# Nanobody recognition of a Zobellviridae coil containing protein

A methionine on a β-strand marks the site considered here, where strand and helix residues together offer backbone hydrogen bonds, hydrophobic surface and charged side chains. The target is a coil containing protein from an unclassified member of the Zobellviridae, possibly a single domain of it, and the binder is a nanobody (VHH). All structures are computed, and each effect reflects how a prediction model rates the interface rather than a measurement.

Target sequence: MNGESIVNYLVGYANELCLVTGWDLETTTNPDNVHILFKCDNYAMGTSIDLDSAGACLMSACDMLDEVVVDFTKELKERGIEH

Starting nanobody: QVQLVESGGGLVQAGGSLRLACIASGRTSSVYFMAWFRQAPGKEREFVAAINRNGDFTYYGESVKGRFTISRDNAKNTVYLQMNRLKPEDTAVYFCAANRRNYISLTGDSGLDFWGQGTQVTVSS

Backbone model:
């Protein structure tokens, strides 16, 4: 899978997560990685995903994004913000 | 374990500059993100800036964006915070922190596994 295909997949996956959660998404694509930021109100969580590593295992990259959703949901809930 | 030691704090006039350093030691290969936080007396700890392992992810708190720059020197296991155009409102203890995950809260301090002891920055008018 080439770098452009990996980025499109991961950004698409993150977009689907934002459709479910209602959060805002910011992405930045660089030659070697993609930055994905989830935002809600005044809060944010971010990650930088190495495209070589994601190319080796997209499932691991998506599992990590699922973990981000779990942890950000917990942070927002502790702040009184429902997902 | 990872130990983090901050340096470079001190007294500076408003409009001045300081450069903080955070030297990491121990199992530093397990660190993904390093970040700076600050805490003024009577206030909650505030996110200042974060940088990833290879230095191409940087993020800044709104109150410091455009004035502060986070950077790193991997050969020295050191992260820097260049603070320009300092204001009295920047007066705080500045903490270095690090995590072991490939993601980070950019607005809170949850999930940070290692913390330094802090360095005082005082900006006089």
């Amino acid at each position: 899978m080439n770098g452009e295909s990996i980025v499109n997949y991961l950004v698409g996956y993150a977009n689907e997560l934002c459709l479910v959660t209602g959060w805002d998404l910011e992405t930045t694509t660089n030659p070697d990685n993609v930055h994905i930021l989830f935002k809600c109100d005044n809060y944010a969580m971010g990650t930088s995903i190495d495209l070589d590593s994601a190319g080796a295992c997209l499932m691991s990259a998506c599992d990590m994004l699922d973990e981000v959703v779990v942890d950000f949901t917990k942070e927002l809930k502790e702040r009184g913000i429902e997902h | 374990q990872v130990q983090l030691v901050e340096s470079g704090g001190g007294l500076v006039q408003a409009g001045g500059s300081l450069r903080l350093a955070c030297i990491a030691s121990g199992r530093t290969s397990s660190v993904y993100f390093m970040a700076w936080f600050r805490q003024a007396p009577g206030k909650e700890r505030e996110f200042v800036a974060a940088i990833n392992r290879n230095g191409d992810f940087t993020y800044y708190g709104e109150s410091v964006k455009g004035r502060f720059t986070i950077s790193r020197d991997n050969a020295k296991n050191t992260v820097y915070l260049q603070m320009n155009r300092l204001k009295p409102e920047d007066t705080a203890v500045y903490f270095c922190a690090a995590n072991r995950r490939n993601y980070i809260s950019l607005t809170g301090d949850s999930g940070l596994d290692f913390w330094g002891q802090g360095t005082q920055v005082t900006v006089s008018s």

Numbering is sequential along each chain and follows no antibody scheme. Each design mutates the template, the best nanobody so far, and is compared with it.

Initially, Ile104 and Leu106 of the nanobody's CDR3 pair backbone to backbone with target Gly46 and Ala44. CDR3 side chains also reach the target's helical Asp71 and Glu75, while CDR2 lies across the strands.

## The strand face and the helical surface

The first design changes phenylalanine 33 to proline and asparagine 52 to glycine, and the predicted effect is strongly negative. Binder Phe33 grazes target Gly46, Thr47 and Ser48, and Asn52 hydrogen-bonds to that serine, whereas neither replacement keeps a steady contact. Proline restricts a backbone and glycine loosens it, so either may also disturb its loop.

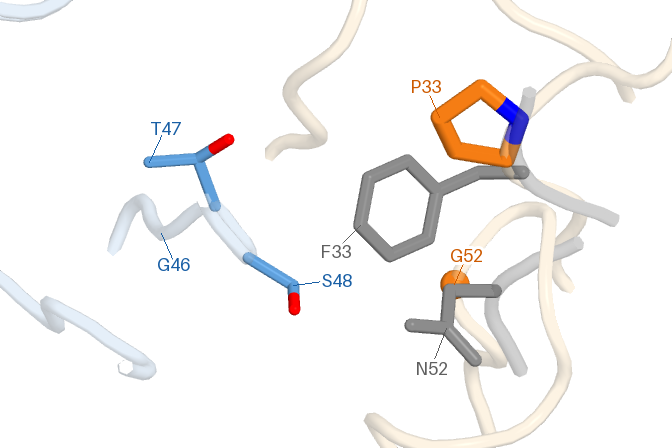
Phenylalanine 33 to proline and asparagine 52 to glycine near target Gly46, Thr47 and Ser48, with old side chains gray, new ones orange and target residues blue. Dashes in these pictures mark polar contacts in a single prediction; the text goes by what most predictions agree on, which may be fewer bonds.

Mutating serine 105 to tyrosine is predicted to impair binding severely. The serine hydrogen-bonds to target Glu75, and a hydroxyl carried on a long aromatic side chain probably cannot take its place. The mutant has no reliable placement on the target, so this reading is tentative.

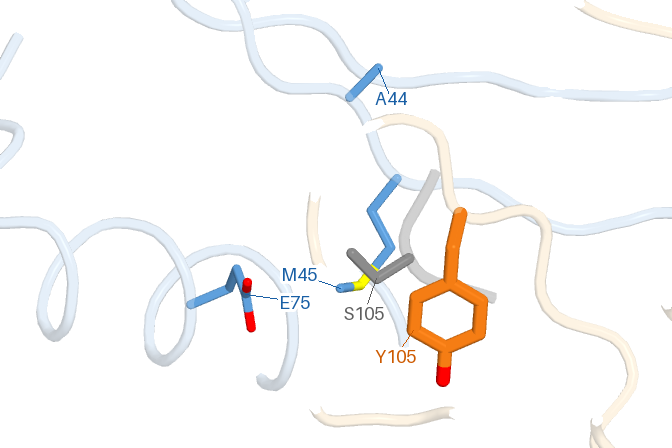
Serine 105 to tyrosine, with target Ala44, Met45 and Glu75.

With tyrosine 103 to alanine and serine 110 to histidine, computed binding goes down. The tyrosine rests against target Met45, Thr47, Met64, Glu67, Val68 and Asp71 and hydrogen-bonds to the last, while alanine reaches only Met45 and Val68. Binder His110 gains hydrogen bonds to target Asp71 and Glu78, but these apparently do not make up for the missing ring.

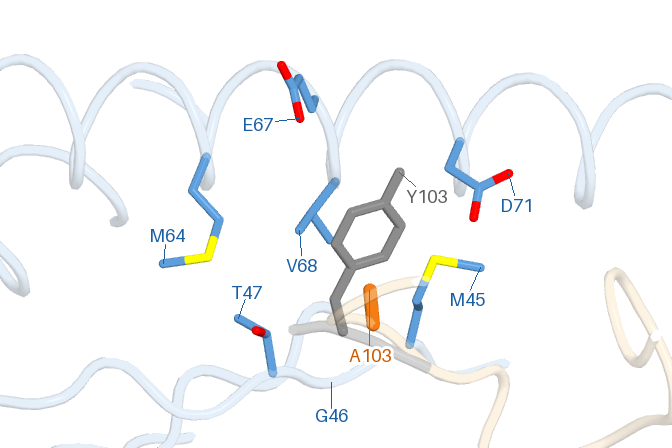
Tyrosine 103 to alanine, with target Met45, Met64, Glu67, Val68 and Asp71.

The combination of arginine 101 to leucine and serine 105 to valine is computed to be highly unfavorable. Nonpolar side chains can supply neither the arginine's salt bridge to target Asp71 nor the serine's hydrogen bond to target Glu75. The new complex is too uncertain for its contacts to be read.

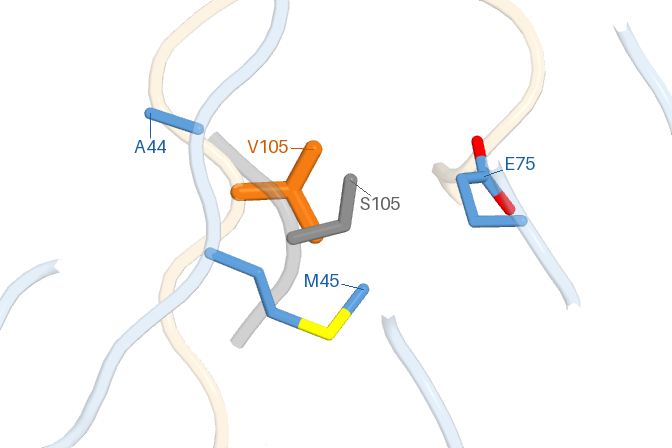
Serine 105 to valine, with target Ala44, Met45 and Glu75.

## CDR1 and CDR2 around target Ser48

A design carrying phenylalanine 57 to tyrosine and threonine 107 to serine is expected to be a much weaker binder. The phenylalanine covers target His35, Leu37 and Gly46 through Ser48, but the tyrosine retains only His35. Binder Ser107 preserves the threonine's contacts, so the added hydroxyl at 57 is the likelier cause, although it is not tested alone.

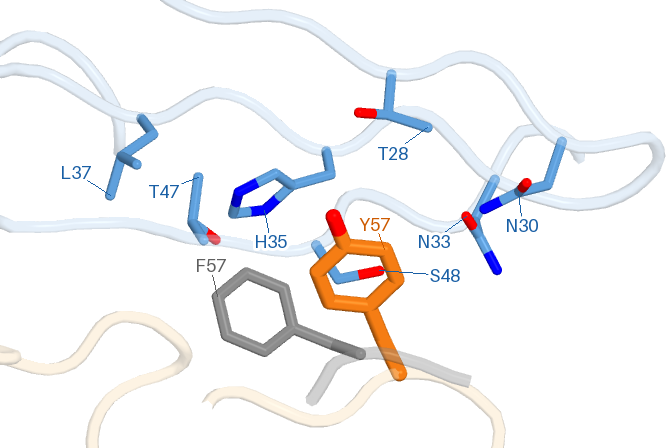
Phenylalanine 57 to tyrosine, with target His35, Leu37, Thr47 and Ser48.

For aspartate 56 to phenylalanine, the predicted effect is strongly negative. A hydrogen bond to target Asn33 gives way to simple packing. Binder Asn52 also loses its bond to target Ser48, and binder Phe57 leaves target Leu37, suggesting that the bulky ring unsettles neighboring parts of CDR2.

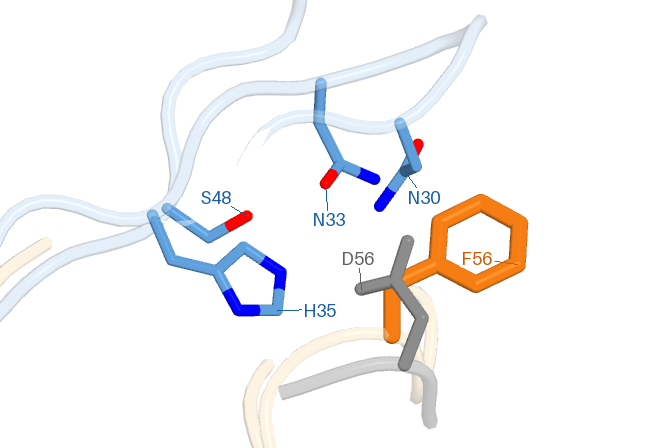
Aspartate 56 to phenylalanine, with target Asn30, Asn33, His35 and Ser48.

Changing tyrosine 32 to asparagine and phenylalanine 33 to tyrosine is predicted to improve binding, and this design becomes the template. Position 32 has no lasting target contact before or after. Binder Tyr33 hydrogen-bonds to the backbone of target Ser48, which phenylalanine only brushes, so its hydroxyl is a plausible source of the gain. Binder Asp56 also takes over from Asn52 in bonding to target Ser48 and adds a backbone hydrogen bond to target His35.

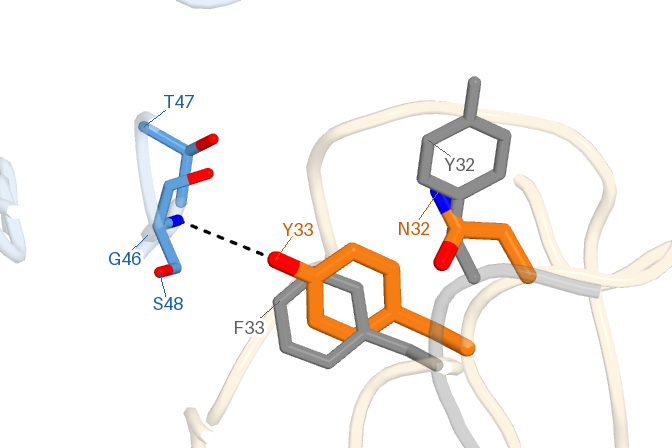
Tyrosine 32 to asparagine and phenylalanine 33 to tyrosine, with target Gly46, Thr47 and Ser48.

On mutation of tyrosine 33 to serine, computed binding goes down sharply. The bond to the target Ser48 backbone disappears, and binder Asp56 and Phe57 lose some of their contacts. Since binder Asn32 is still present, the tyrosine itself matters, probably because its ring holds a hydroxyl farther out than serine can.

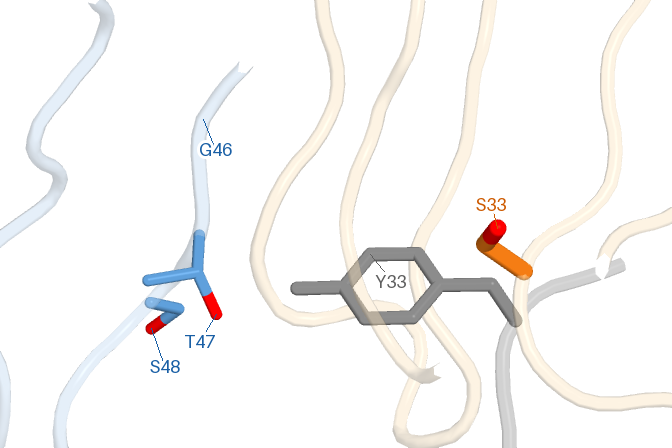
Tyrosine 33 to serine, with target Gly46, Thr47 and Ser48.

## CDR3 near target Met45, Asp71 and Glu75

The single mutation of arginine 101 to asparagine is computed to be very unfavorable. The salt bridge to target Asp71 is lost, and the shorter, neutral side chain finds no stable partner. Together with the earlier leucine variant, this suggests a need for reach and positive charge.

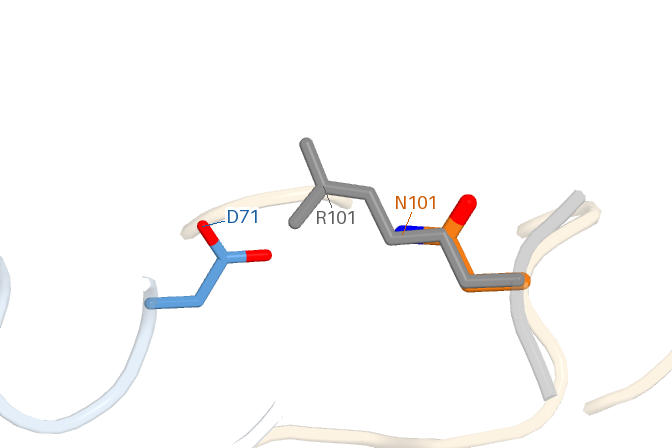
Arginine 101 to asparagine, with target Asp71.

For glycine 111 to threonine, the predicted effect is positive, and the mutation joins Asn32 and Tyr33 in the template. Glycine makes no persistent contact, whereas threonine lies against target Met45, which binder Leu106 ceases to touch. The threonine's methyl group may suit the flexible, nonpolar methionine side chain.

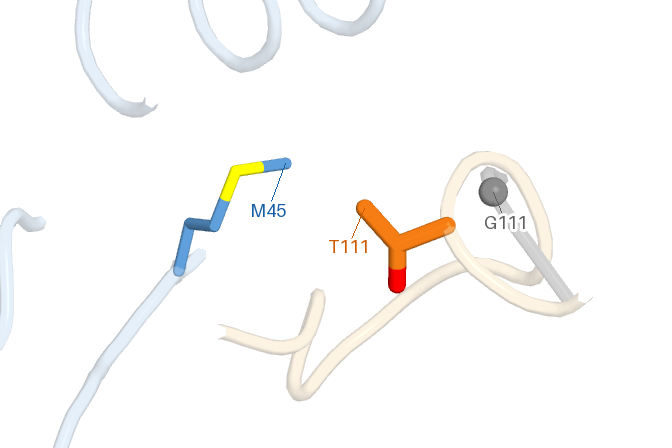
Glycine 111 to threonine, with target Met45.

Pairing serine 105 to tyrosine with threonine 107 to aspartate is predicted to impair binding greatly. Binder Tyr105 leans on target Met45 and Glu75, and Asp107 forms a salt bridge with target Arg79. However, the original residues' hydrogen bonds to Glu75 are gone, as is the threonine's bond to the target Ala44 backbone. A carboxylate near Glu75 may also be repelled.

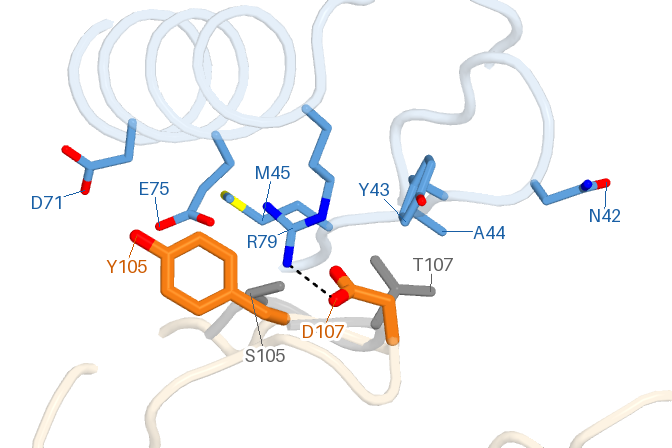
Serine 105 to tyrosine and threonine 107 to aspartate, with target Tyr43, Met45, Glu75 and Arg79.

## CDR2 and CDR3 along the target strands

With aspartate 56 to asparagine and tyrosine 103 to phenylalanine, the nanobody is expected to be a far weaker binder. It adopts a different pose, in which Phe103 lies against target Tyr43, Met45, Glu75 and Arg79, and Asn56 lacks the bond to target Asn33. The tyrosine's hydrogen bond to target Asp71 may help locate the ring, but the lost charge at 56 could also be responsible.

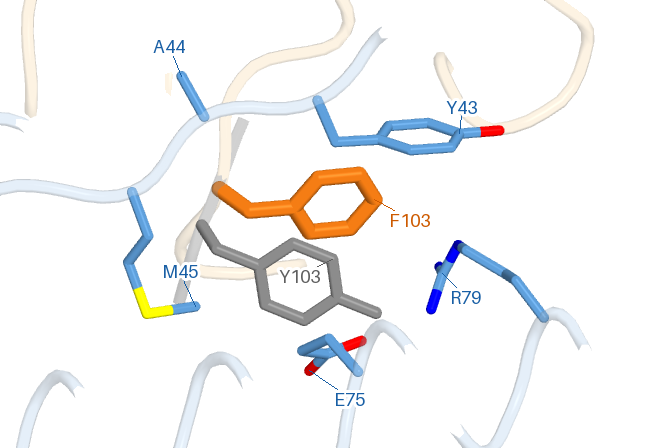
Tyrosine 103 to phenylalanine, with the old binder laid onto the new pose beside target Tyr43, Met45, Glu75 and Arg79.

Mutating threonine 107 to valine sends computed binding steeply down. Valine is similar in shape and touches target Tyr43, Phe72, Glu75 and Arg79, but it lacks the hydroxyl that bonds to Glu75 and the target Ala44 backbone. The pose shifts and several CDR2 contacts are lost, so extra packing seems a poor exchange for those bonds.

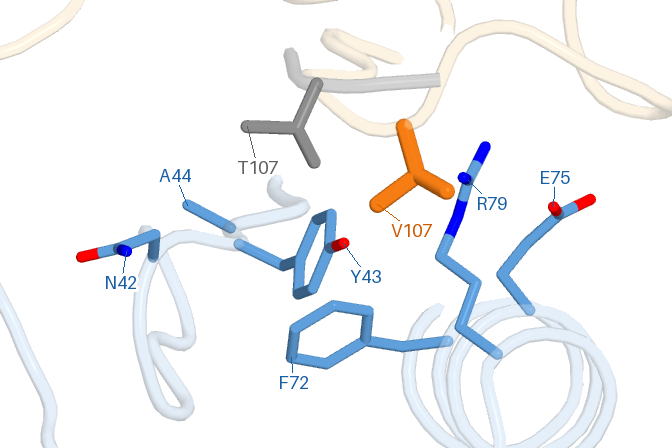
Threonine 107 to valine, with target Tyr43, Ala44, Phe72, Glu75 and Arg79.

The design with isoleucine 104 to leucine and serine 110 to alanine is computed to be strongly unfavorable. The backbone at 104 pairs with target Ala44 instead of Gly46, suggesting a slip in strand register, perhaps because the β-branched isoleucine better supports an extended chain. Binder Ser110 and Thr107 hydrogen-bond to target Glu75 in the template, and those bonds are also lost.

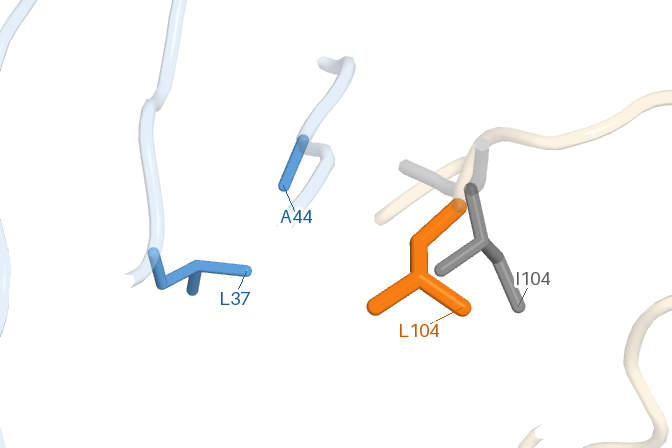
Isoleucine 104 to leucine, with the old binder laid onto the new pose beside target Leu37 and Ala44.

For asparagine 52 to arginine with phenylalanine 57 to leucine, the predicted effect is large and negative. Where asparagine only skims target Ser48, arginine bonds to target Thr47 and the Gly46 backbone, but in a different pose. Leucine lacks the ring's contacts with target Leu37 and Ser48. Either mutation could drive the rearrangement.

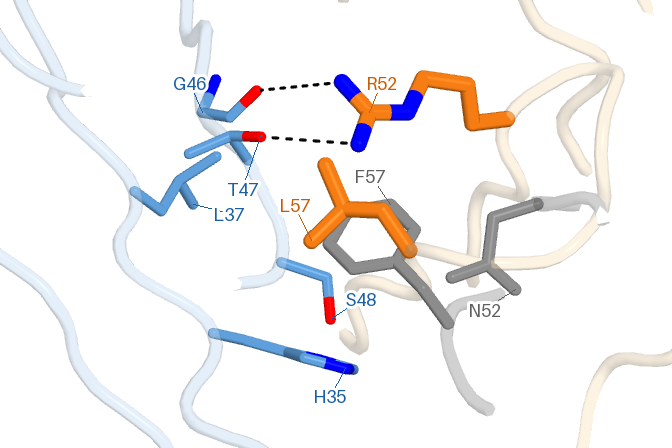
Asparagine 52 to arginine and phenylalanine 57 to leucine, with target His35, Leu37, Gly46, Thr47 and Ser48.

Changing isoleucine 104 to serine and serine 105 to phenylalanine is predicted to impair binding substantially. Backbone pairing with target Gly46 and the hydrogen bond from position 105 to target Glu75 both give way to glancing contacts. Binder Asp56 also loses its bonds to target His35 and Ser48, so the disturbance appears to spread to CDR2.

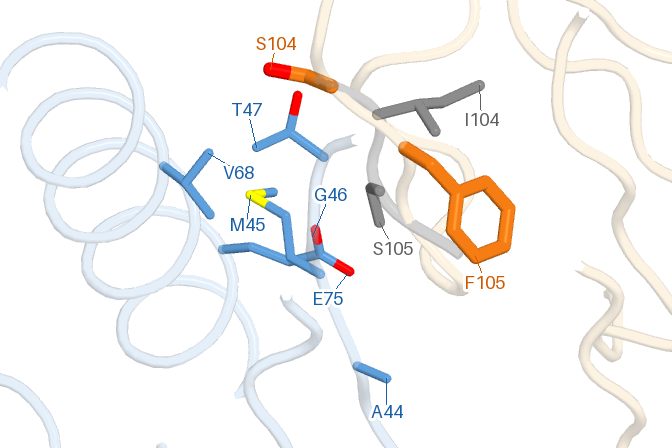
Isoleucine 104 to serine and serine 105 to phenylalanine, with target Ala44, Met45, Gly46, Thr47 and Glu75.

## The whole interface

The best design combines tyrosine 32 to asparagine, phenylalanine 33 to tyrosine and glycine 111 to threonine. Its interface is modelled with confidence, and it is expected to be a much stronger binder than the starting nanobody.

Final nanobody: QVQLVESGGGLVQAGGSLRLACIASGRTSSVNYMAWFRQAPGKEREFVAAINRNGDFTYYGESVKGRFTISRDNAKNTVYLQMNRLKPEDTAVYFCAANRRNYISLTGDSTLDFWGQGTQVTVSS

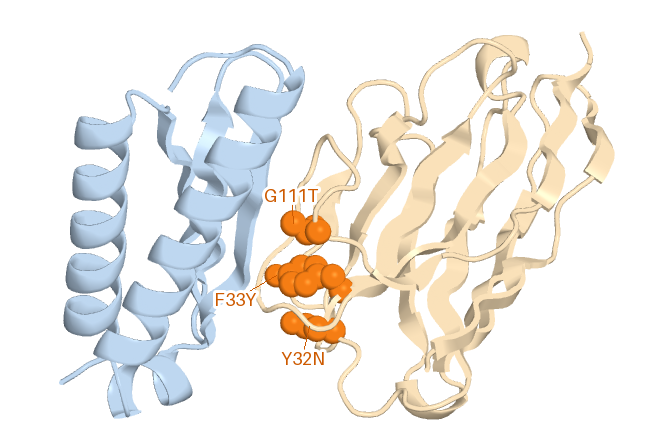
The final complex, with the target pale blue, the binder pale orange and side chains that differ from the start as orange spheres.

The predictions favor a CDR3 that pairs with the target's Gly46 and Ala44 backbone through Ile104 and Leu106 and lays Tyr103 against the helical surface. They favor a long cation, Arg101, opposite target Asp71, and small hydroxyl side chains at binder positions 105, 107 and possibly 110 opposite target Glu75. Binder Thr111 adds packing against target Met45. On the strand face, the preferred binder residues are Tyr33, which reaches the target Ser48 backbone, Asp56 for hydrogen bonding, and Phe57 to cover target His35 and Leu37.

The predictions disfavor shortening binder position 33, placing a bulky ring at 56 or 105, neutralizing 101 and removing the hydroxyl at 107. Even conservative changes at 57, 103 and 104 warrant caution, although that evidence comes only from paired mutations. The favored designs add contacts at positions that previously contribute little, while keeping the strand pairing and the bonds to the target's acidic residues.